# Mutating a nanobody against an Azospirillum protein

Our target is the Mu-like prophage FluMu N-terminal domain-containing protein from Azospirillum.

Here is its sequence: MAKLRLLATVKVAKETTLRPGAVIEVKDPEDEQAASLVARGFARWVKPGDEAEGEALPLDRIIAAIGKLDPANAKHFKGGKPELKALGDVLGADITADQRDQAWAALQG

And here is the starting nanobody, numbered sequentially: QLQLVESGGGLVQAGGSMRLSCAASRNVNYYVMGWHRQAPGKQRELVAKILLGATTYADSVKGRFTISRDNTKNTVYLQMNSLKVEDTAVYYCAAANIPTRSLYWGQGTQVTVSS

Predicted complex (target, then binder):
């Protein structure tokens, strides 16, 4: 199976809209809808071994999003780290654990 | 050690404007900078915070107050417009490093809004 990462907000079904950074599985790598999304710049293929790579967001945007979270809110922080879903909601895009961890490390200074 | 020095408080008529400043003694680029306030007999509450341009405001001040920062001067500002008597409080500058849980406070500056 091949994977496609969205680069824009895309309606992928009648009642399903995905945001930048979302990864969808494509059973047929020659699928015409997937190829169309890539050709229009709305998605890119995810290389084997790169599934953890996130949306190409500036690190400072992710760091800033941590600053909008509430440290006392358990939906925002678990285990002393910011939650991926909470950051994605602030950013309007899905990010990976590697992106979150890089931003977290930069804040530690 | 980080020191924060507030300035700009005072007496202002309701409907008026005032700008508070907070100078940090060193680089605070990756600190969450913020303003909190404490009215007599009440607990200190968050007014606004900022990290790298991302801002958060208390519901009571949205649309009236603007937090900003000048990183070249290590200074954070609070522009307060359309002031109300209920905005009367001591305003404190705060700097927080979230991962280390370090929290620093300024001395506070009084803002009094007269009707």
């Amino acid at each position: 199976m091949a994977k496609l990462r969205l680069l824009a907000t895309v309606k992928v079904a009648k009642e399903t809209t995905l945001r930048p950074g979302a990864v969808i599985e494509v059973k047929d790598p020659e699928d015409e809808q997937a190829a169309s999304l890539v050709a229009r710049g709305f998605a890119r293929w995810v290389k084997p071994g790169d599934e953890a790579e996130g949306e190409a967001l500036p690190l400072d945007r992710i760091i800033a999003a941590i600053g909008k979270l509430d440290p006392a809110n358990a939906k925002h922080f678990k285990g002393g780290k910011p939650e991926l879903k909470a950051l994605g909601d602030v950013l309007g895009a899905d990010i990976t654990a590697d992106q979150r961890d890089q931003a977290w490390a930069a804040l530690q200074g | 050690q980080l020191q924060l020095v507030e300035s700009g408080g005072g007496l202002v008529q309701a409907g008026g404007s005032m700008r508070l400043s907070c100078a940090a003694s060193r680089n605070v680029n990756y600190y969450v900078m913020g303003w909190h306030r404490q009215a007599p007999g009440k607990q200190r509450e968050l007014v606004a915070k900022i990290l790298l341009g991302a801002t958060t405001y208390a519901d009571s001040v949205k649309g009236r107050f603007t937090i900003s920062r000048d990183n070249t001067k290590n200074t954070v500002y609070l522009q307060m417009n359309s002031l109300k008597v209920e905005d009367t409080a001591v305003y404190y500058c705060a700097a927080a490093n979230i991962p280390t849980r370090s929290l620093y406070w300024g001395q506070g500056t009084q803002v009094t809004v007269s009707s």

Every structure and binding outcome I describe is a computed prediction, not a measurement.

## 1. I98L

The predicted effect of I98L, in the binder's CDR3, is improved target engagement. The starting design has no reliable placement on the target, whereas L98 now rests against target W104. The two side chains are the same size, so I suspect shape makes the difference. This becomes the parent sequence, the best so far, on which we build.

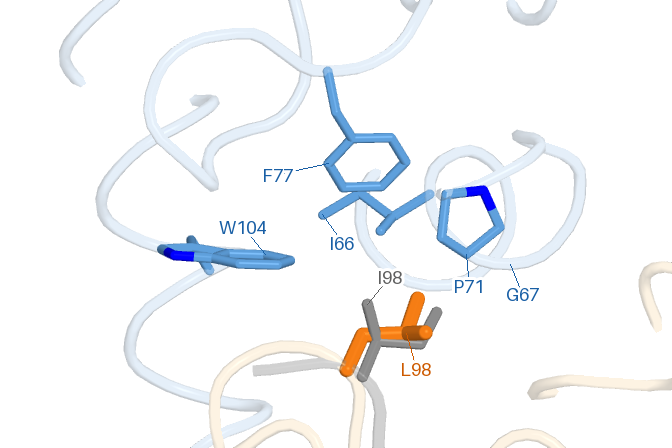
I98L, with the old side chain in gray, the new one in orange, and target I66, G67, P71, F77 and W104 in blue. These views use one predicted model apiece and draw its polar contacts as dashes; the description keeps to bonds found in a majority of the models.

## 2. T56D

The way I see it, T56D in CDR2 is a loss for predicted binding. T56 only grazes target K68, and with aspartate the binder has no convincing placement. You might expect a salt bridge, but a nearby lysine doesn't guarantee one. We keep T56.

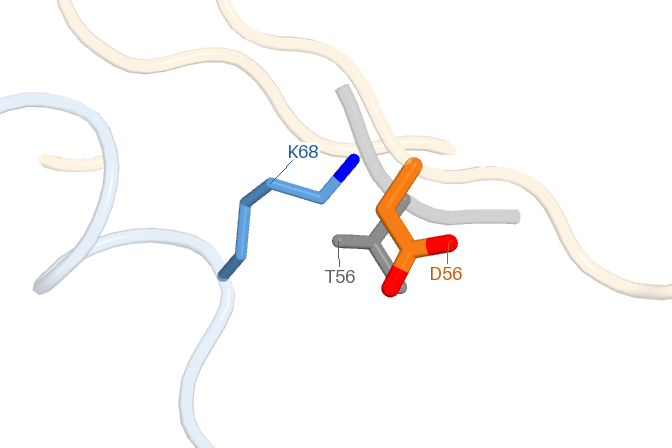
T56D beside target K68.

## 3. V32L/L52I/A96T

Modelling V32L/L52I/A96T, one mutation in each CDR, suggests poorer binding. In the parent sequence, V32 brushes target G67, L52 lies against D60, I63 and A64, and A96 has no lasting contact. The variant can't be placed reliably, and this step can't tell us which mutation is responsible. We drop the set.

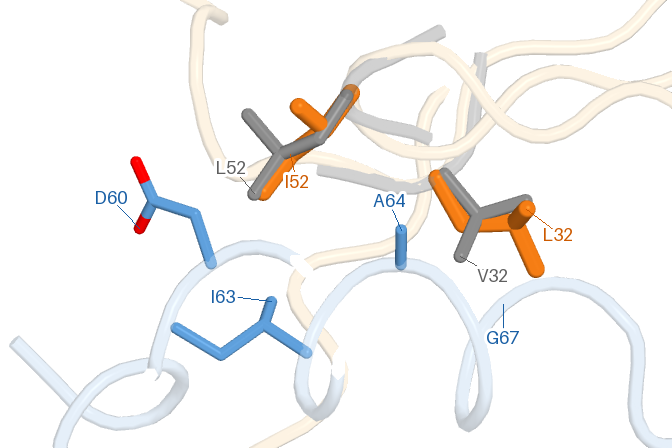
L52I and V32L overlaid on the parent's pose, near target D60, I63, A64 and G67.

## 4. K49R

With K49R in CDR2, predicted binding deteriorates versus the parent sequence. Lysine hydrogen-bonds to the target backbone at G67 and L69, while arginine keeps only the G67 bond. The charge is unchanged, so the broader tip of arginine probably fits less well. K49 stays.

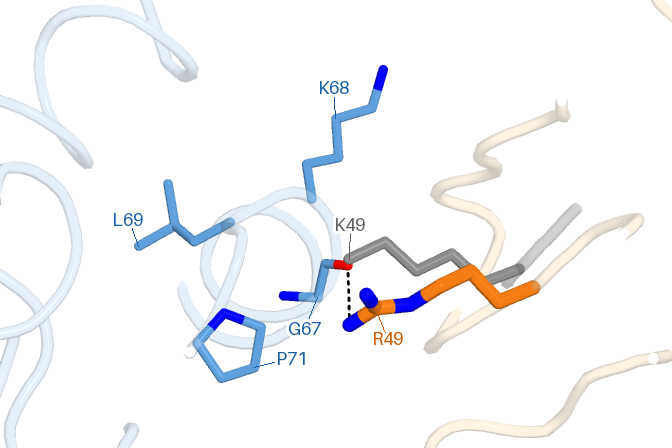
K49R with target G67, K68, L69 and P71.

## 5. Y30K/T55P/R101M

The computed effect of Y30K/T55P/R101M is improved engagement. In CDR1, Y30 lies against target I63 and L107; K30 keeps L107 and adds hydrogen bonds to the backbone of A106 and Q108. In CDR2, P55 preserves threonine's backbone hydrogen bond to target K68. In CDR3, M101 reaches target P71, where arginine has no steady partner.

Meanwhile, binder A54 stops leaning on K68, and binder N97 loses its bond to the L107 backbone. This step alone can't divide the credit, and all three mutations enter the parent sequence.

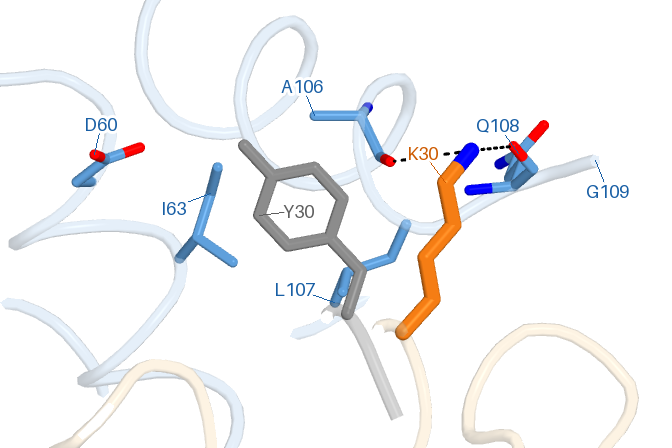
Y30K with target I63, A106, L107 and Q108.

## 6. T56D

As I read the prediction, T56D on this new parent is a loss for binding. Aspartate, like threonine, merely skims target K68, and neighboring P55 loses its backbone bond to that lysine. The charge seems to buy nothing while disturbing a useful contact, so we keep threonine.

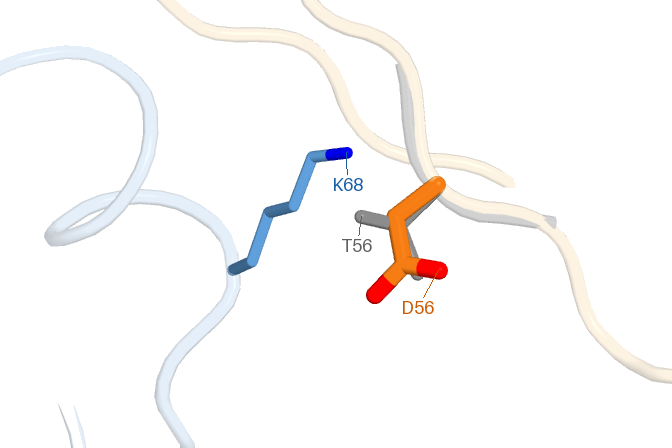
T56D next to target K68.

## 7. K30Y

Evaluating the reversion K30Y suggests poorer binding in the model. Tyrosine regains target I63 and keeps L107, but gives up the backbone bonds to A106 and Q108, and binder M101 leaves P71. This isolates a benefit of K30, which we keep. My inference is that lysine suits the exposed carbonyls at the end of a target helix.

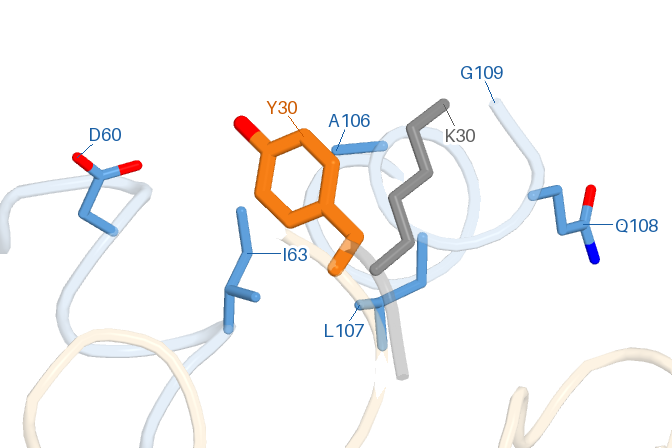
K30Y with target I63, A106, L107 and Q108.

## 8. V32L

With V32L in CDR1, predicted binding holds steady. Leucine lightly touches target P71 as well as G67. Around it, binder L51 gains I66, L52 trades D60 for L107, L98 loses I66, and P55 loses its bond to K68. These shifts apparently cancel, and the parent sequence keeps V32.

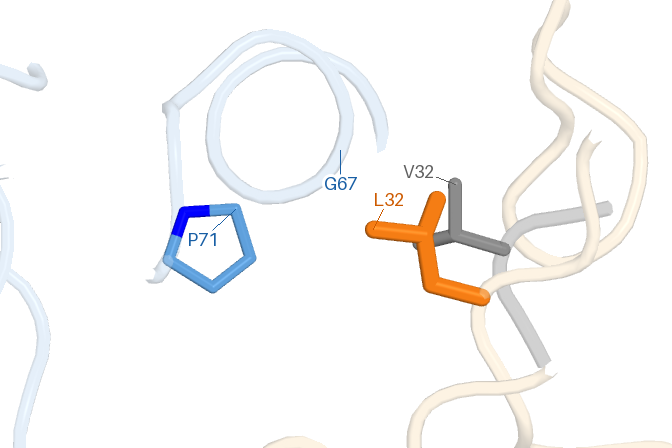
V32L near target G67 and P71.

## 9. L52D/T56P/M101L

The predicted effect of L52D/T56P/M101L is sharply reduced engagement. In the parent sequence, L52 sits on target D60 and I63, T56 grazes K68, and M101 meets P71. The variant finds no dependable pose. An aspartate facing D60 could be repelled, but with three mutations that remains a guess. We keep none.

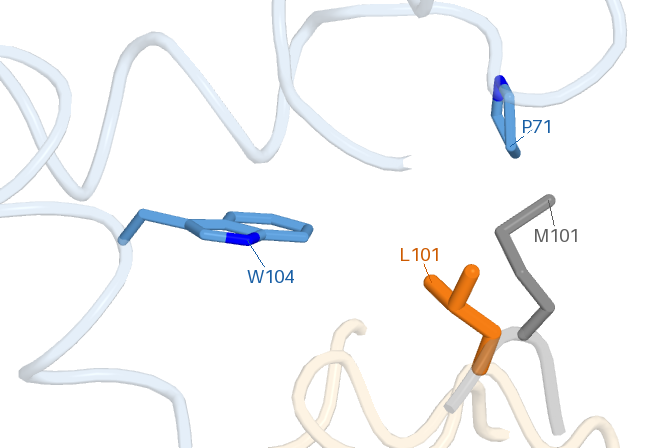
M101L overlaid on the parent's pose, near target P71 and W104.

## 10. V32N/L51I/L52M

To my eye, V32N/L51I/L52M is a large loss for predicted binding. In CDR2, L51 normally covers target I63, G67 and L107, and L52 covers D60 and I63, while V32 in CDR1 brushes G67. The variant has no trustworthy placement. Reshaping this hydrophobic surface may spoil its fit, and we discard all three mutations.

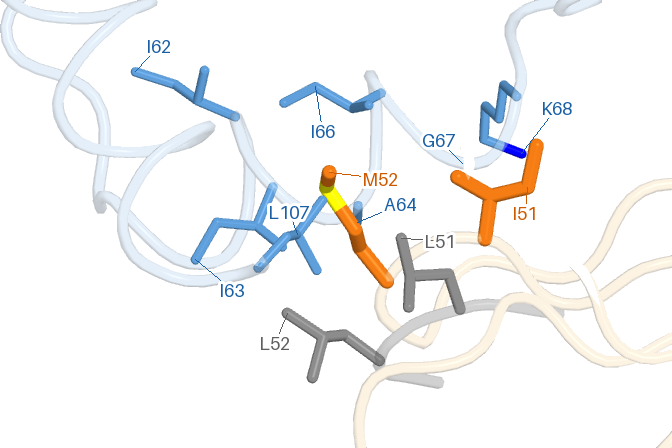
L52M and L51I overlaid on the parent's pose, with target I63, A64, G67 and L107.

## 11. L98S

Modelling L98S suggests far poorer binding. In the parent sequence, this CDR3 leucine nestles among target I66, P71 and W104; with serine, no clear pose emerges. A small polar side chain presumably leaves that hydrophobic patch unfilled. L98 stays.

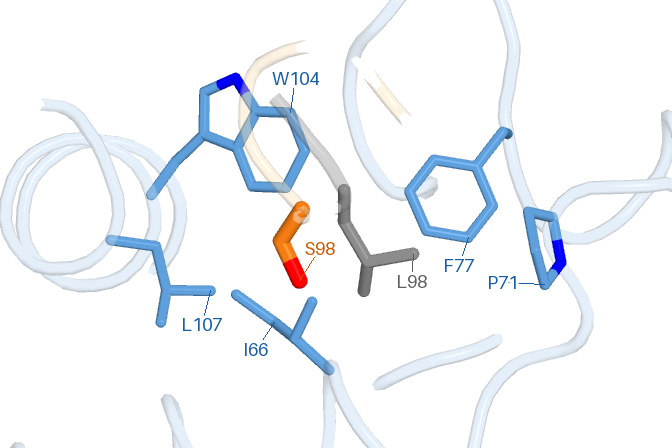
L98S overlaid on the parent's pose, with target I66, P71, F77, W104 and L107.

## 12. L51I

With L51I alone, predicted binding deteriorates severely. Leucine contacts target I63, G67 and L107, whereas the isoleucine variant can't be placed with confidence. Branching closer to the backbone probably fits badly against the helix here. This mutation could be enough to explain step 10, though it doesn't clear the other two. We keep L51.

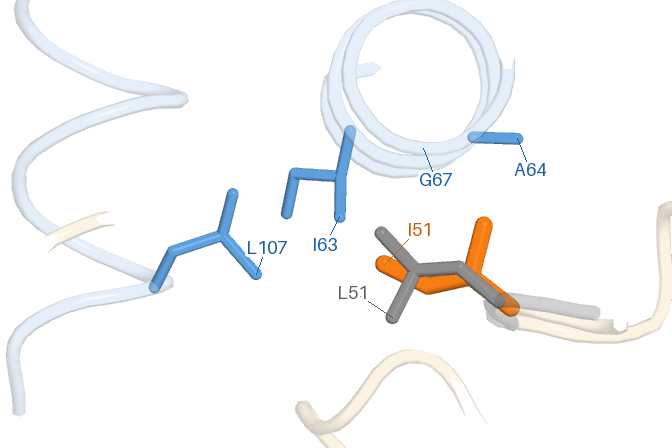
L51I with target I63, A64, G67 and L107.

## 13. V32W

The computed effect of V32W is greatly reduced engagement. Valine only just reaches target G67, and tryptophan leaves the binder without a settled pose. Since leucine is tolerated, I infer room for a little extra bulk, but not for an indole ring. V32 stays.

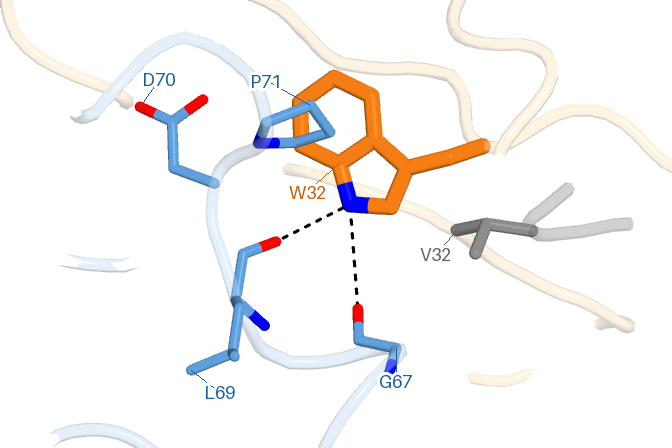
V32W with target G67, L69, D70 and P71.

## 14. T100R

The way I see it, T100R in CDR3 is a non-event for predicted binding. Threonine has no persistent target contact, and arginine merely brushes G109. Binder M101 also loses P71, which suggests that contact is not essential. The parent sequence is unchanged.

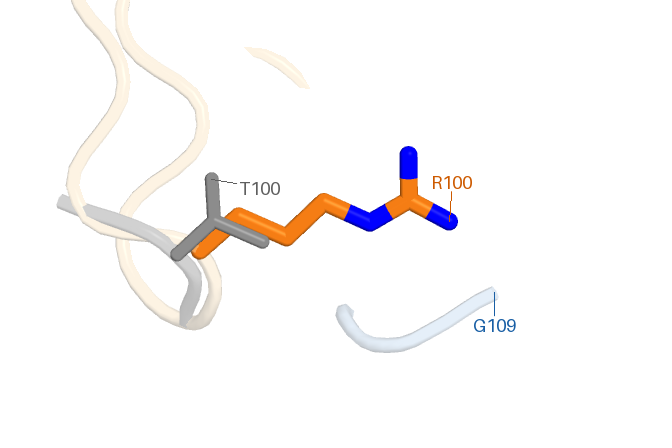
T100R beside target G109.

## 15. L98H

Evaluating L98H suggests much poorer binding in the model. Leucine's fit against target I66, P71 and W104 gives way to an uncertain pose. Histidine is much larger than serine yet also fares badly, so bulk alone seems insufficient and polarity is probably unwelcome. We keep leucine.

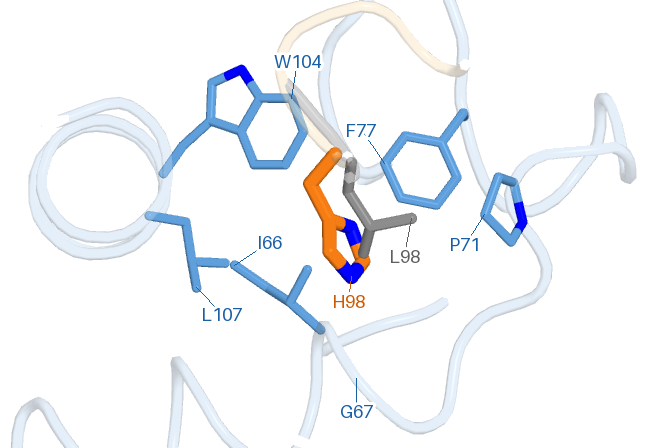
L98H with target I66, P71, F77 and W104.

## 16. L52I

With L52I alone, predicted binding improves over the parent sequence. Isoleucine holds target D60 and I63 and adds A64, perhaps matching the helix surface better. Binder A54 gains a backbone hydrogen bond to target K68, while K49 loses its bond to G67. We carry I52 forward.

Recall that this mutation is part of the losing set in step 3. That loss may reflect A96T, the combination or the earlier background.

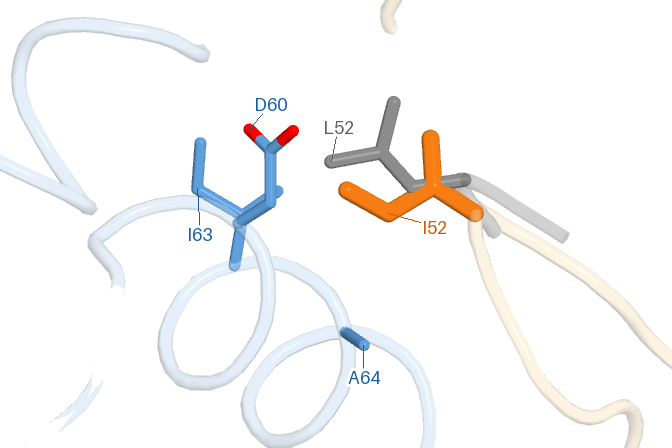
L52I with target D60, I63 and A64.

## 17. K30F

The predicted effect of K30F is a steep drop in engagement. In the current parent, K30 lies along target L107 and bonds to the Q108 backbone; with phenylalanine, there is no reliable pose. Its ring can't donate that hydrogen bond, although the contacts don't explain why the loss is larger than with tyrosine. K30 stays.

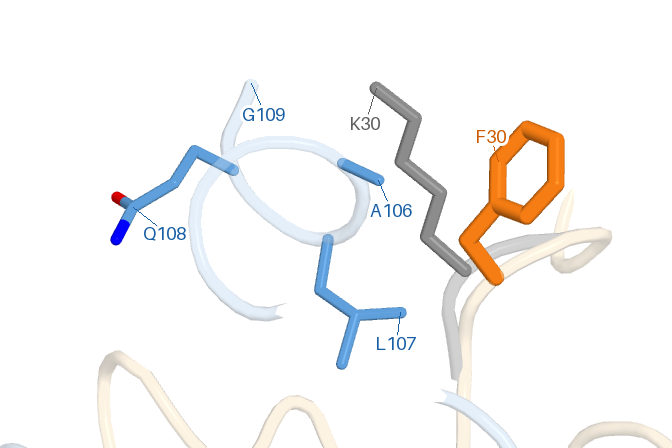
K30F overlaid on the parent's pose, with target A106, L107, Q108 and G109.

## What this target wants

Our best design comes from step 16 and carries Y30K/L52I/T55P/I98L/R101M. It is predicted to bind far better than the start, with moderate confidence in the interface.

Here is its sequence: QLQLVESGGGLVQAGGSMRLSCAASRNVNKYVMGWHRQAPGKQRELVAKILIGAPTYADSVKGRFTISRDNTKNTVYLQMNSLKVEDTAVYYCAAANLPTMSLYWGQGTQVTVSS

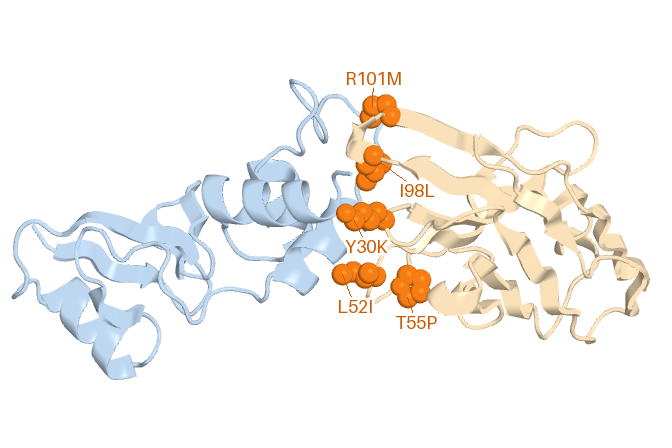
The final complex, with the target in pale blue, the binder in pale orange, and side chains that differ from the start as orange spheres.

So what do the predictions favor? First, they favor aliphatic side chains of particular shapes: leucine at binder position 98 against target I66, P71 and W104, leucine at 51 against I63, G67 and L107, and isoleucine at 52 against D60, I63 and A64. Binder P99 adds packing against W104, L107 and Q108, and M101 against P71, though neither is tested alone.

Second, they favor lysines that reach the target's backbone, K30 at Q108 and K49 at L69. The binder's own backbone, at A54 and P55, holds target K68.

Finally, they argue against polar residues at binder position 98, aromatics at 30, arginine at 49, tryptophan at 32 and aspartate at 56. And don't treat leucine and isoleucine as interchangeable: at 51, 52 and 98, moving a single branch changes predicted binding.